Mutating an antibody Fv against an acyl carrier protein

The target is an acyl carrier protein from Streptomyces, its residues written without a prefix: MPAAEIEKVVVEEWCAILETPDHTPDDEFFALGGNSLMAVEFVAKVEQRLGFAFPFEALFVEGTLGSVIEACRSVGAEAS

The starting Fv, with heavy (H:) and light (L:) chains each numbered sequentially: VH: EVQLQESGPSLVKPSQTLSLTCSVTGDSKTGLKLSWIRKFPGNKLEYMGYISESGKTNYHPSLKSRISITRDTSKNQHYLQLSSVTTEDTATYYCANSLLDYWGEGTLVTVSA VL: DIVLTQSPATLSVTPGDSVSLSCRASQSIILALHWYQQKSHESPRLLIKYALLRESGIPSRFSGSGSGTDFTLSINSVETEDFGMYFCQQSKSLPYTFGGGTKLEIK

The two are predicted to dock like this:
């Protein structure tokens, strides 16, 4: 799967769950009002669209949009 | 949408190779990634391993010397081979998608002389 | 390997009782814990994904809670169709592992 498609999916679901059209790589999921239930819903939707297991620590440890995109690209590259 | 069905012999002799097929039918939305799981008598579940969409495999360390997971994308079939079986390999074998939210019906394989 | 320890091994109850099933992980799995039901001669059925998220079609009497190492599956007002085996499974690290199960049986 192309790296640009992975980023598109992650950004779309991130913006949808946080109910915002705006995003930057430094945005923090939990600082923007995300909670654990929203986080697992976001994870589940991204996994459904990408077809590979979501890198859970990128969201719950680092928590930035940029870290999530990079981690998903890394997992996607290994799956291909 | 997606349906998974295991098939193969229900009885295998010790020292032989256990060979199972998982047939995939239905919606093309799911990737071609599949996992194999087995359930021993006594309700112990063991994740055996998976094959990725690209054909890369990851095996449970205890099985690595005896297990092979392969697929034929033209037939939508996945295959499990487990060599040098003993009675301890008697179990119900399942295939499932990579996220483990769709499971086949399972097939009981008995290893007995 | 991450070990999941389920307790109790058996839980005998009367329909209408409310129950809690425990799953404890040998190291933090954050929220990567999933709950399955398995009835006799059936495949496992996913109930709760990522500790908290109830799967579509699962009755609201099922709920999950916990994070880190301690997780709970709760069933409010057990119904007769709920009797069977319950397993937890972690997806934080390969190989994925399952708990030993809790048998929910009629008293």
């Amino acid at each position: 799967m192309p790296a640009a498609e992975i980023e598109k999916v992650v950004v779309e679901e991130w913006c949808a769950i946080l109910e915002t059209p705006d995003h930057t790589p430094d945005d923090e999921f939990f600082a923007l009002g995300g909670n654990s239930l929203m986080a697992v819903e976001f994870v589940a939707k991204v996994e459904q669209r990408l077809g590979f297991a979501f890198p859970f620590e990128a969201l719950f440890v680092e928590g930035t949009l940029g870290s999530v995109i990079e981690a998903c690209r890394s997992v996607g590259a290994e799956a291909s | 949408e997606v349906q998974l069905q295991e098939s193969g012999p229900s009885l295998v002799k010790p020292s032989q190779t256990l060979s199972l097929t998982c047939s995939v039918t239905g919606d093309s939305k799911t990737g071609l990634k599949l996992s194999w799981i087995r359930k021993f008598p006594g309700n112990k579940l063991e994740y055996m391993g998976y094959i990725s969409e690209s054909g890369k495999t990851n095996y449970h360390p205890s099985l690595k010397s005896r297990i092979s997971i392969t697929r034929d994308t033209s037939k939508n079939q996945h295959y499990l081979q487990l060599s040098s079986v003993t009675t301890e390999d008697t179990a119900t074998y399942y295939c499932a998608n990579s996220l483990l939210d769709y499971w086949g019906e399972g097939t009981l394989v008995t290893v007995s002389a | 390997d991450i070990v999941l320890t389920q307790s109790p091994a058996t839980l005998s109850v009367t329909p209408g009782d409310s129950v809690s099933l425990s799953c404890r992980a040998s190291q933090s799995i954050i929220l990567a814990l999933h709950w399955y039901q398995q009835k006799s001669h059936e495949s496992p059925r996913l109930l709760i994904k990522y500790a908290l998220l109830r799967e579509s079609g699962i009755p609201s009497r099922f709920s999950g809670s916990g994070s880190g190492t301690d997780f709970t599956l709760s069933i409010n007002s057990v119904e007769t169709e709920d009797f069977g085996m319950y397993f937890c499974q972690q997806s934080k690290s390969l190989p994925y592992t399952f708990g030993g199960g809790t048998k929910l049986e009629i008293k």

Every structure and binding effect described here is a computed prediction, and none has been measured.

Design 1. As a result of H:S52->I + H:L99->R, much of the predicted affinity is lost. In the starting design, H:S52 in CDR-H2 grazes A79, and H:L99 in CDR-H3 rests against E47 and A53. The variant cannot be placed reliably on the target, so its contacts cannot explain the loss or assign it to either mutation. The starting design remains the running best.

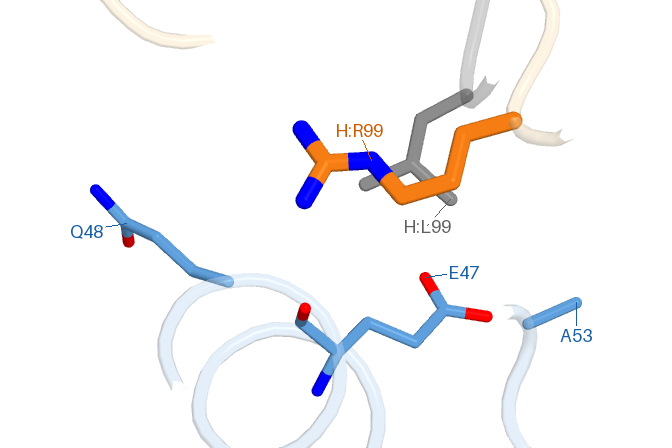
H:L99->R near E47, Q48 and A53, with the old side chain gray, the new one orange and target residues blue. In every panel, a dashed line is a polar contact in that particular model; the text follows the consensus of the predictions, so the two can differ.

Design 2. In the H:S54->A + L:Y50->Q variant, the modelled hold on the target is far weaker. H:S54 in CDR-H2 hydrogen-bonds to the backbone of A79 and S80. L:Y50 in CDR-L2 lies against V40, V43, E47 and F56 and hydrogen-bonds to E47. No dependable binding geometry emerges. Losing either the serine hydroxyl or the broad aromatic ring could be responsible.

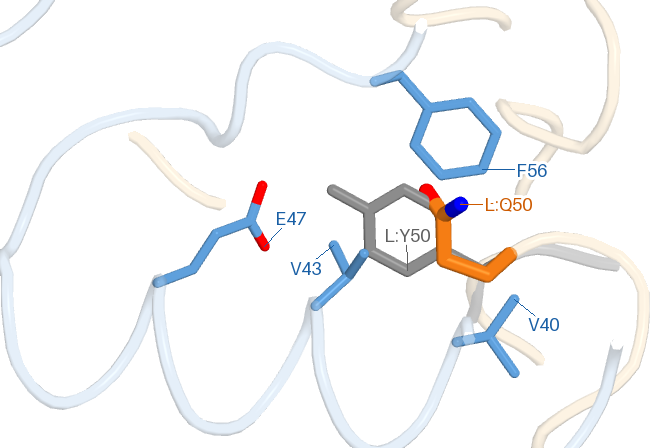
L:Y50->Q, laid onto the earlier design's pose, with V40, V43, E47 and F56.

Design 3. Once H:S54->F + L:L31->A is introduced, the Fv is predicted to become a much weaker binder. L:L31 in CDR-L1 ordinarily touches S36, V40, F56 and F60, a largely nonpolar patch that alanine may be too short to cover. Phenylalanine at H:54 meanwhile puts bulk beside the target's C-terminus. The variant's placement is uncertain, so both explanations remain guesses.

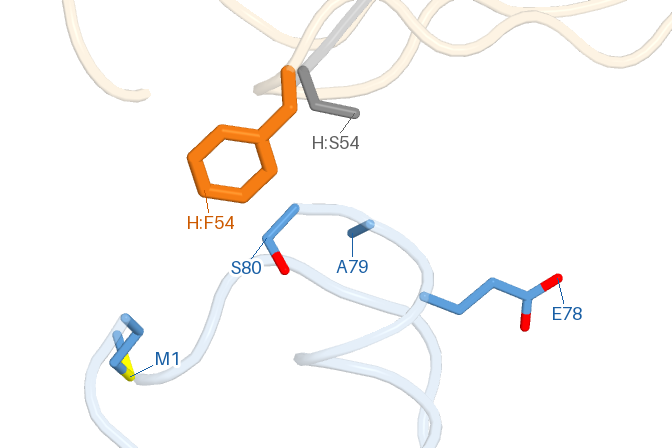
H:S54->F with target residues M1, E78, A79 and S80.

Design 4. The H:E53->D + L:K92->L change seems to help predicted binding. In CDR-H2, H:E53 only brushes A79, whereas H:D53 forms a backbone-to-backbone hydrogen bond with it. In CDR-L3, L:K92 gives up its salt bridge to E57, and the leucine settles against F56. Burying nonpolar surface may be worth more than an exposed charge pair, although either mutation could supply the gain. Both enter the running best.

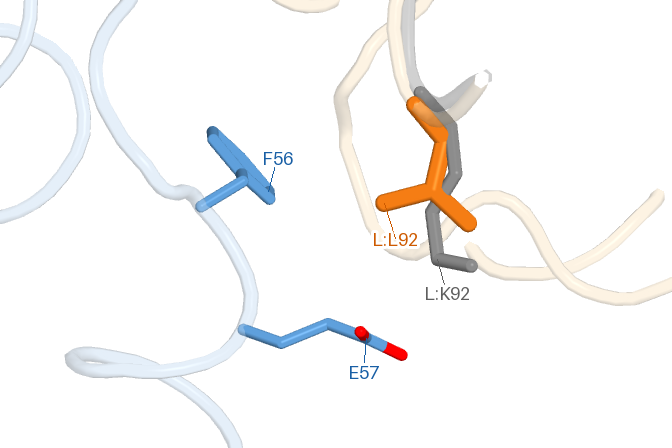
L:K92->L beside F56 and E57.

Design 5. As a result of H:K33->Y, computed affinity increases. The lysine in CDR-H1 hydrogen-bonds to the backbone of G51, while the tyrosine leans on A79. Neighbors adjust: H:S98 takes over the bond to G51, H:K56 meets E78, L:L92 reaches E57, and H:L99 leaves A53. The ring probably adds useful packing while G51 keeps a partner. This mutation is carried forward.

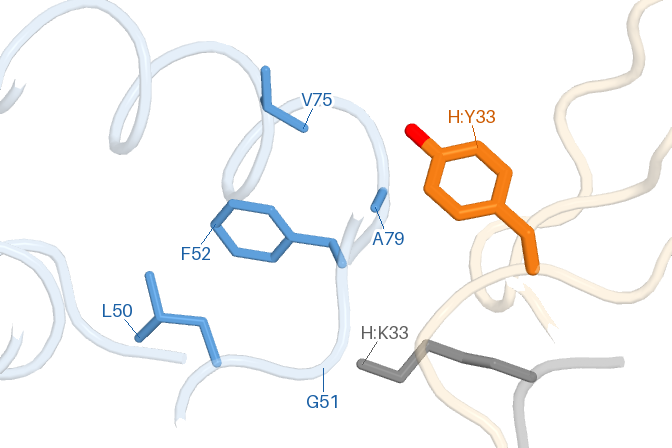
H:K33->Y among L50, G51, F52, V75 and A79.

Design 6. H:T30->N + H:L99->N on the target: a probable impairment, by the prediction. Position H:30 in CDR-H1 makes no lasting contact with either side chain. H:L99 sits against E47, but asparagine only skims E47 and A53. That loosening makes H:99 the likelier cause, though an indirect effect from H:30 is possible. Design 5 stays the running best.

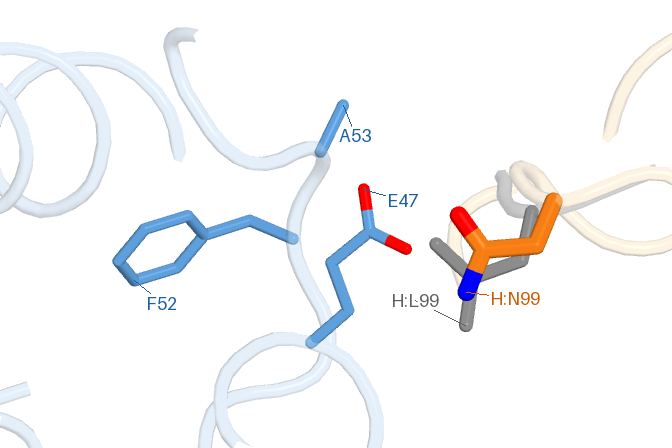
H:L99->N near E47, F52 and A53.

Design 7. As a result of H:L32->V + L:Y50->V, a great deal of modelled affinity is lost. H:L32 in CDR-H1 has only a glancing contact with G51, whereas L:Y50 spans V40, V43, E47 and F56. The variant finds no trustworthy position on the target. Suspicion falls on losing the tyrosine, since valine has neither its reach nor its hydroxyl, but the pairing leaves this unproven.

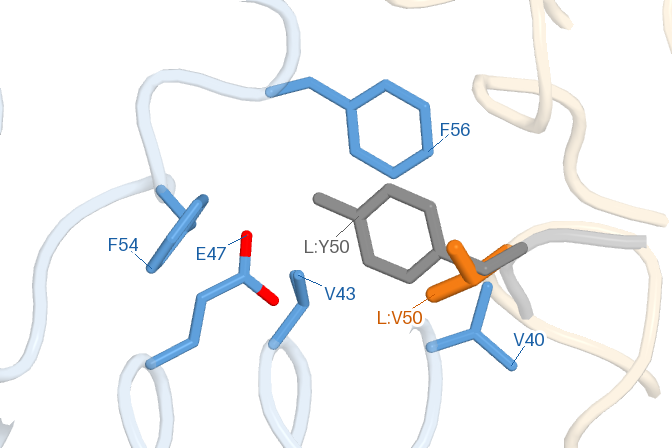
L:Y50->V, laid onto the earlier design's pose, with V40, V43, E47, F54 and F56.

Design 8. In the H:S52->W variant, the predicted hold on the target is stronger. Serine contacts only A79, while tryptophan keeps that contact and extends to F52, which H:Y33 now touches too. In exchange, H:S54 loses backbone hydrogen bonds with E78 and A79, and H:K56 leaves E78. Gathering aromatic rings around the target's F52 apparently outweighs those losses. This becomes the running best.

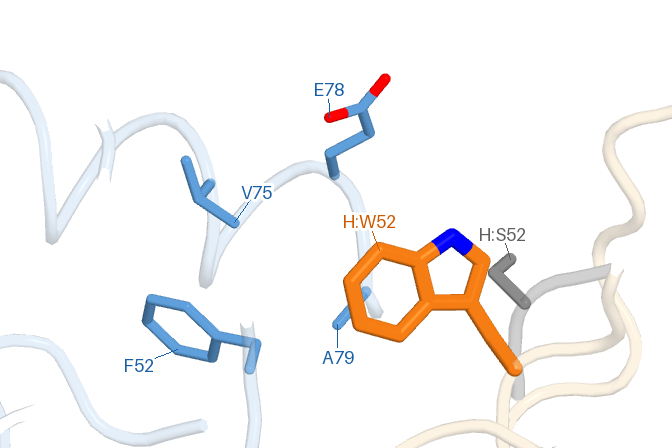
H:S52->W with the target's F52, V75, E78 and A79.

Design 9. Once L:Y50->I is introduced, the Fv is expected to bind far more weakly. The tyrosine covers V40, V43 and F56 and hydrogen-bonds to E47; with isoleucine, no credible arrangement of the complex appears. This mutation stands alone, so replacing L:Y50 is enough to produce a failure like those of designs 2 and 7. Hydrophobicity by itself seems insufficient here.

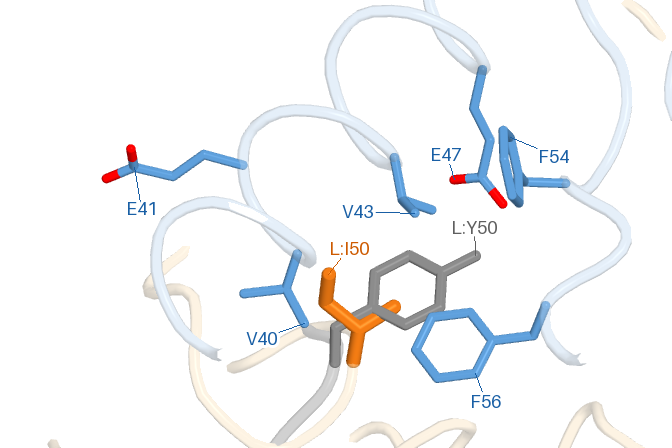
L:Y50->I, laid onto the earlier design's pose, with V40, E41, V43, E47, F54 and F56.

Design 10. The L:L52->A change seems to hurt computed binding. This CDR-L2 leucine lies along S36, L37 and V40 of a target helix. Alanine keeps no stable contact, and L:A32 also loses touch with F56. The leucine's length is probably needed to reach the helix and may steady nearby packing. Design 8 remains the running best.

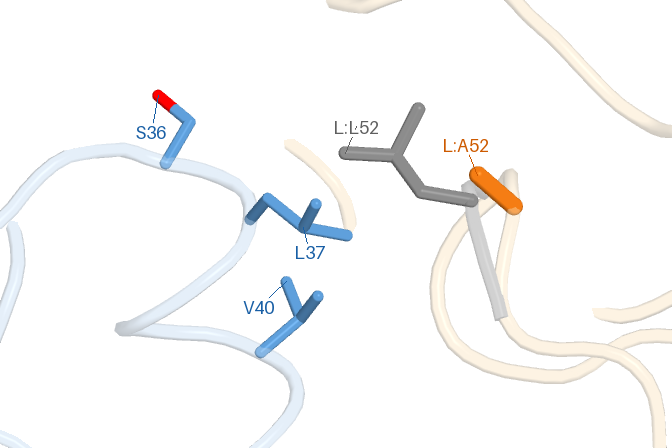
L:L52->A facing S36, L37 and V40.

Design 11. As a result of H:L99->F + L:K49->R, predicted affinity roughly holds. Phenylalanine retains the leucine's contact with E47 and adds G51 and F52, but H:Y33 loses F52 and H:S98 loses its hydrogen bond to G51. Framework position L:49 just grazes A44 as either lysine or arginine. Gains and losses appear to cancel, and neither mutation is kept.

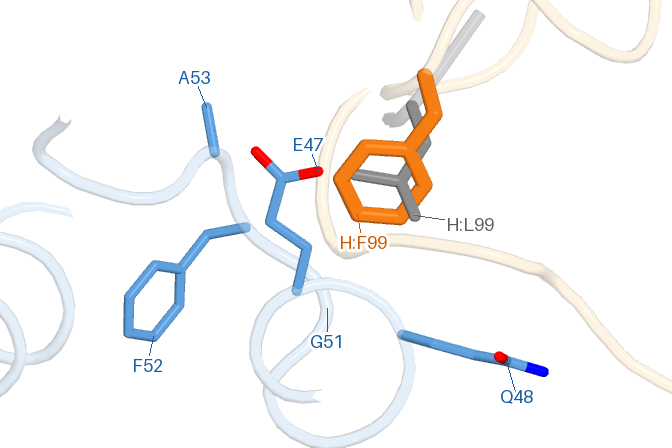
H:L99->F with E47, Q48, G51, F52 and A53.

Design 12. L:L31->F + L:Y50->F on the target: a probable impairment, and a large one in the prediction. L:F31 touches S36, V40, F56 and F60, as leucine does. L:F50 keeps the tyrosine's packing partners and adds A44, but cannot hydrogen-bond to E47. L:L52 also slips off S36. The missing hydroxyl, crowding at L:31, or both could explain the drop, so the running best stands.

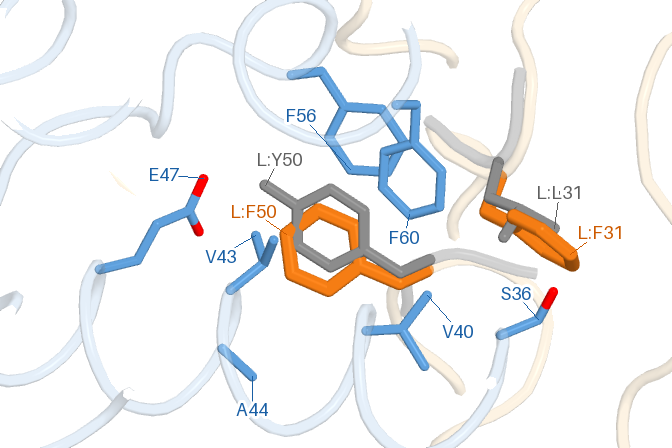
L:Y50->F and L:L31->F with S36, V40, V43, A44, E47, F56 and F60.

Design 13. As a result of L:L53->A, expected affinity is largely lost. The CDR-L2 leucine presses against V40 and E41, whereas alanine scarcely reaches V40. The effect spreads: L:L52 loses V40 and L:A32 loses F56. A new salt bridge from L:K49 to E47 does not compensate, suggesting that L:L53 helps seat the light chain on this helix. The leucine stays.

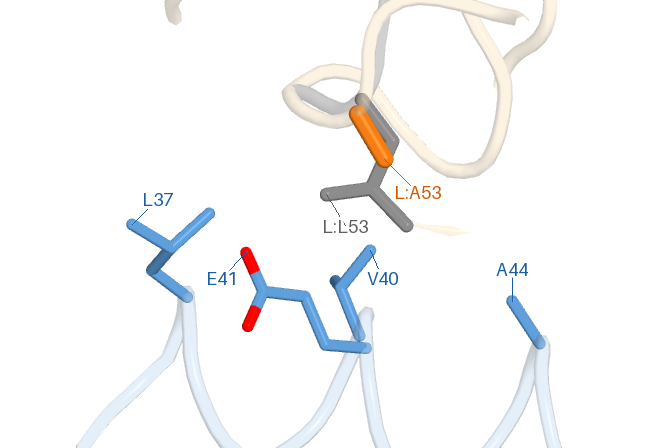
L:L53->A near L37, V40, E41 and A44.

Design 14. In the H:L99->F variant, the modelled hold on the target is essentially unchanged. As in design 11, the ring adds G51 and F52 to the contact with E47, at the expense of the contacts from H:Y33 to F52 and H:S98 to G51. It seems merely to take over its neighbors' work. The similar outcomes also imply that L:K49->R matters little. The running best keeps H:L99.

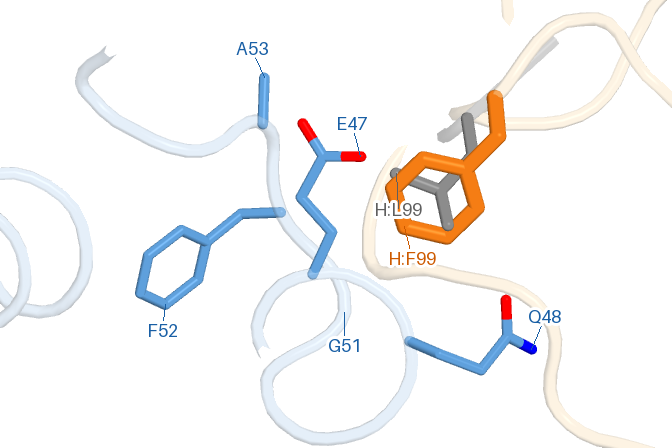
H:L99->F alongside E47, Q48, G51, F52 and A53.

Design 15. Once L:I30->E is introduced, the Fv becomes a weaker predicted binder. Both side chains at this CDR-L1 position touch F56 and F60, so the contacts alone do not explain the decline. Chemistry offers a likely reason: a carboxylate is a poor partner for phenylalanine rings, and nearby E57 may repel it. The mutation is dropped.

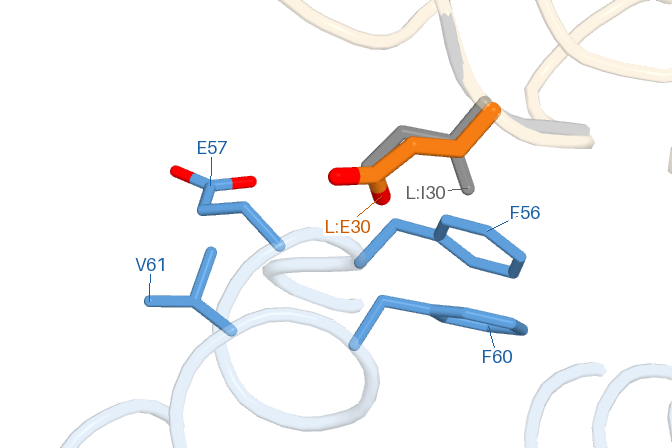
L:I30->E with F56, E57, F60 and V61.

The best overall is design 8, which carries H:K33->Y + H:S52->W + H:E53->D + L:K92->L. It has a confidently modelled interface and is predicted to bind far better than the start.

Its sequence: VH: EVQLQESGPSLVKPSQTLSLTCSVTGDSKTGLYLSWIRKFPGNKLEYMGYIWDSGKTNYHPSLKSRISITRDTSKNQHYLQLSSVTTEDTATYYCANSLLDYWGEGTLVTVSA VL: DIVLTQSPATLSVTPGDSVSLSCRASQSIILALHWYQQKSHESPRLLIKYALLRESGIPSRFSGSGSGTDFTLSINSVETEDFGMYFCQQSLSLPYTFGGGTKLEIK

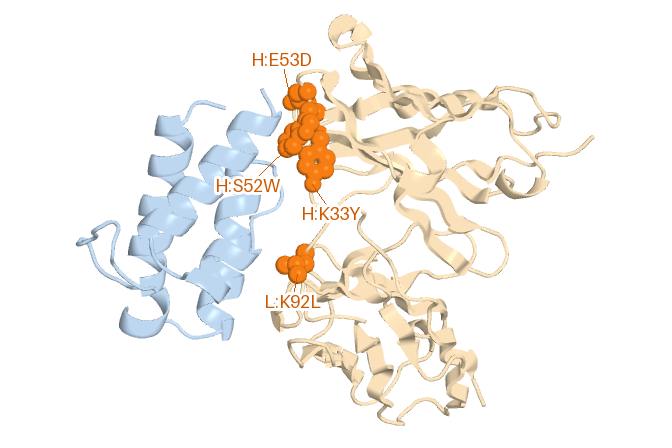
The final complex, with the target pale blue, the binder pale orange and side chains that differ from the start as orange spheres.

The predictions favor a light chain that covers the nonpolar surface formed by V40, V43, F56 and F60. Tyrosine at L:50 appears central, combining a broad ring with a hydrogen bond to E47. Around it, they favor leucines at L:52 and L:53 along the helix, and isoleucine at L:30 against the phenylalanines. Leucines at L:31 and L:92 complete this cover, though both positions are only ever changed alongside another.

On the heavy chain, the predictions favor aromatic side chains at H:33 and H:52, gathered around the target's F52, with the tryptophan also reaching A79. Leucine and phenylalanine serve about equally at H:99, beside E47. H:L32 and H:S98 hydrogen-bond to the backbone of G51, while H:S54 and H:K56 do so at A79 and S80, although their individual contributions are untested.

The changes to avoid, according to these predictions, are replacing L:Y50, trimming the CDR-L2 leucines to alanine, and placing negative charge at L:30. Polar side chains at H:99 also look unpromising, on the weaker evidence of paired mutations.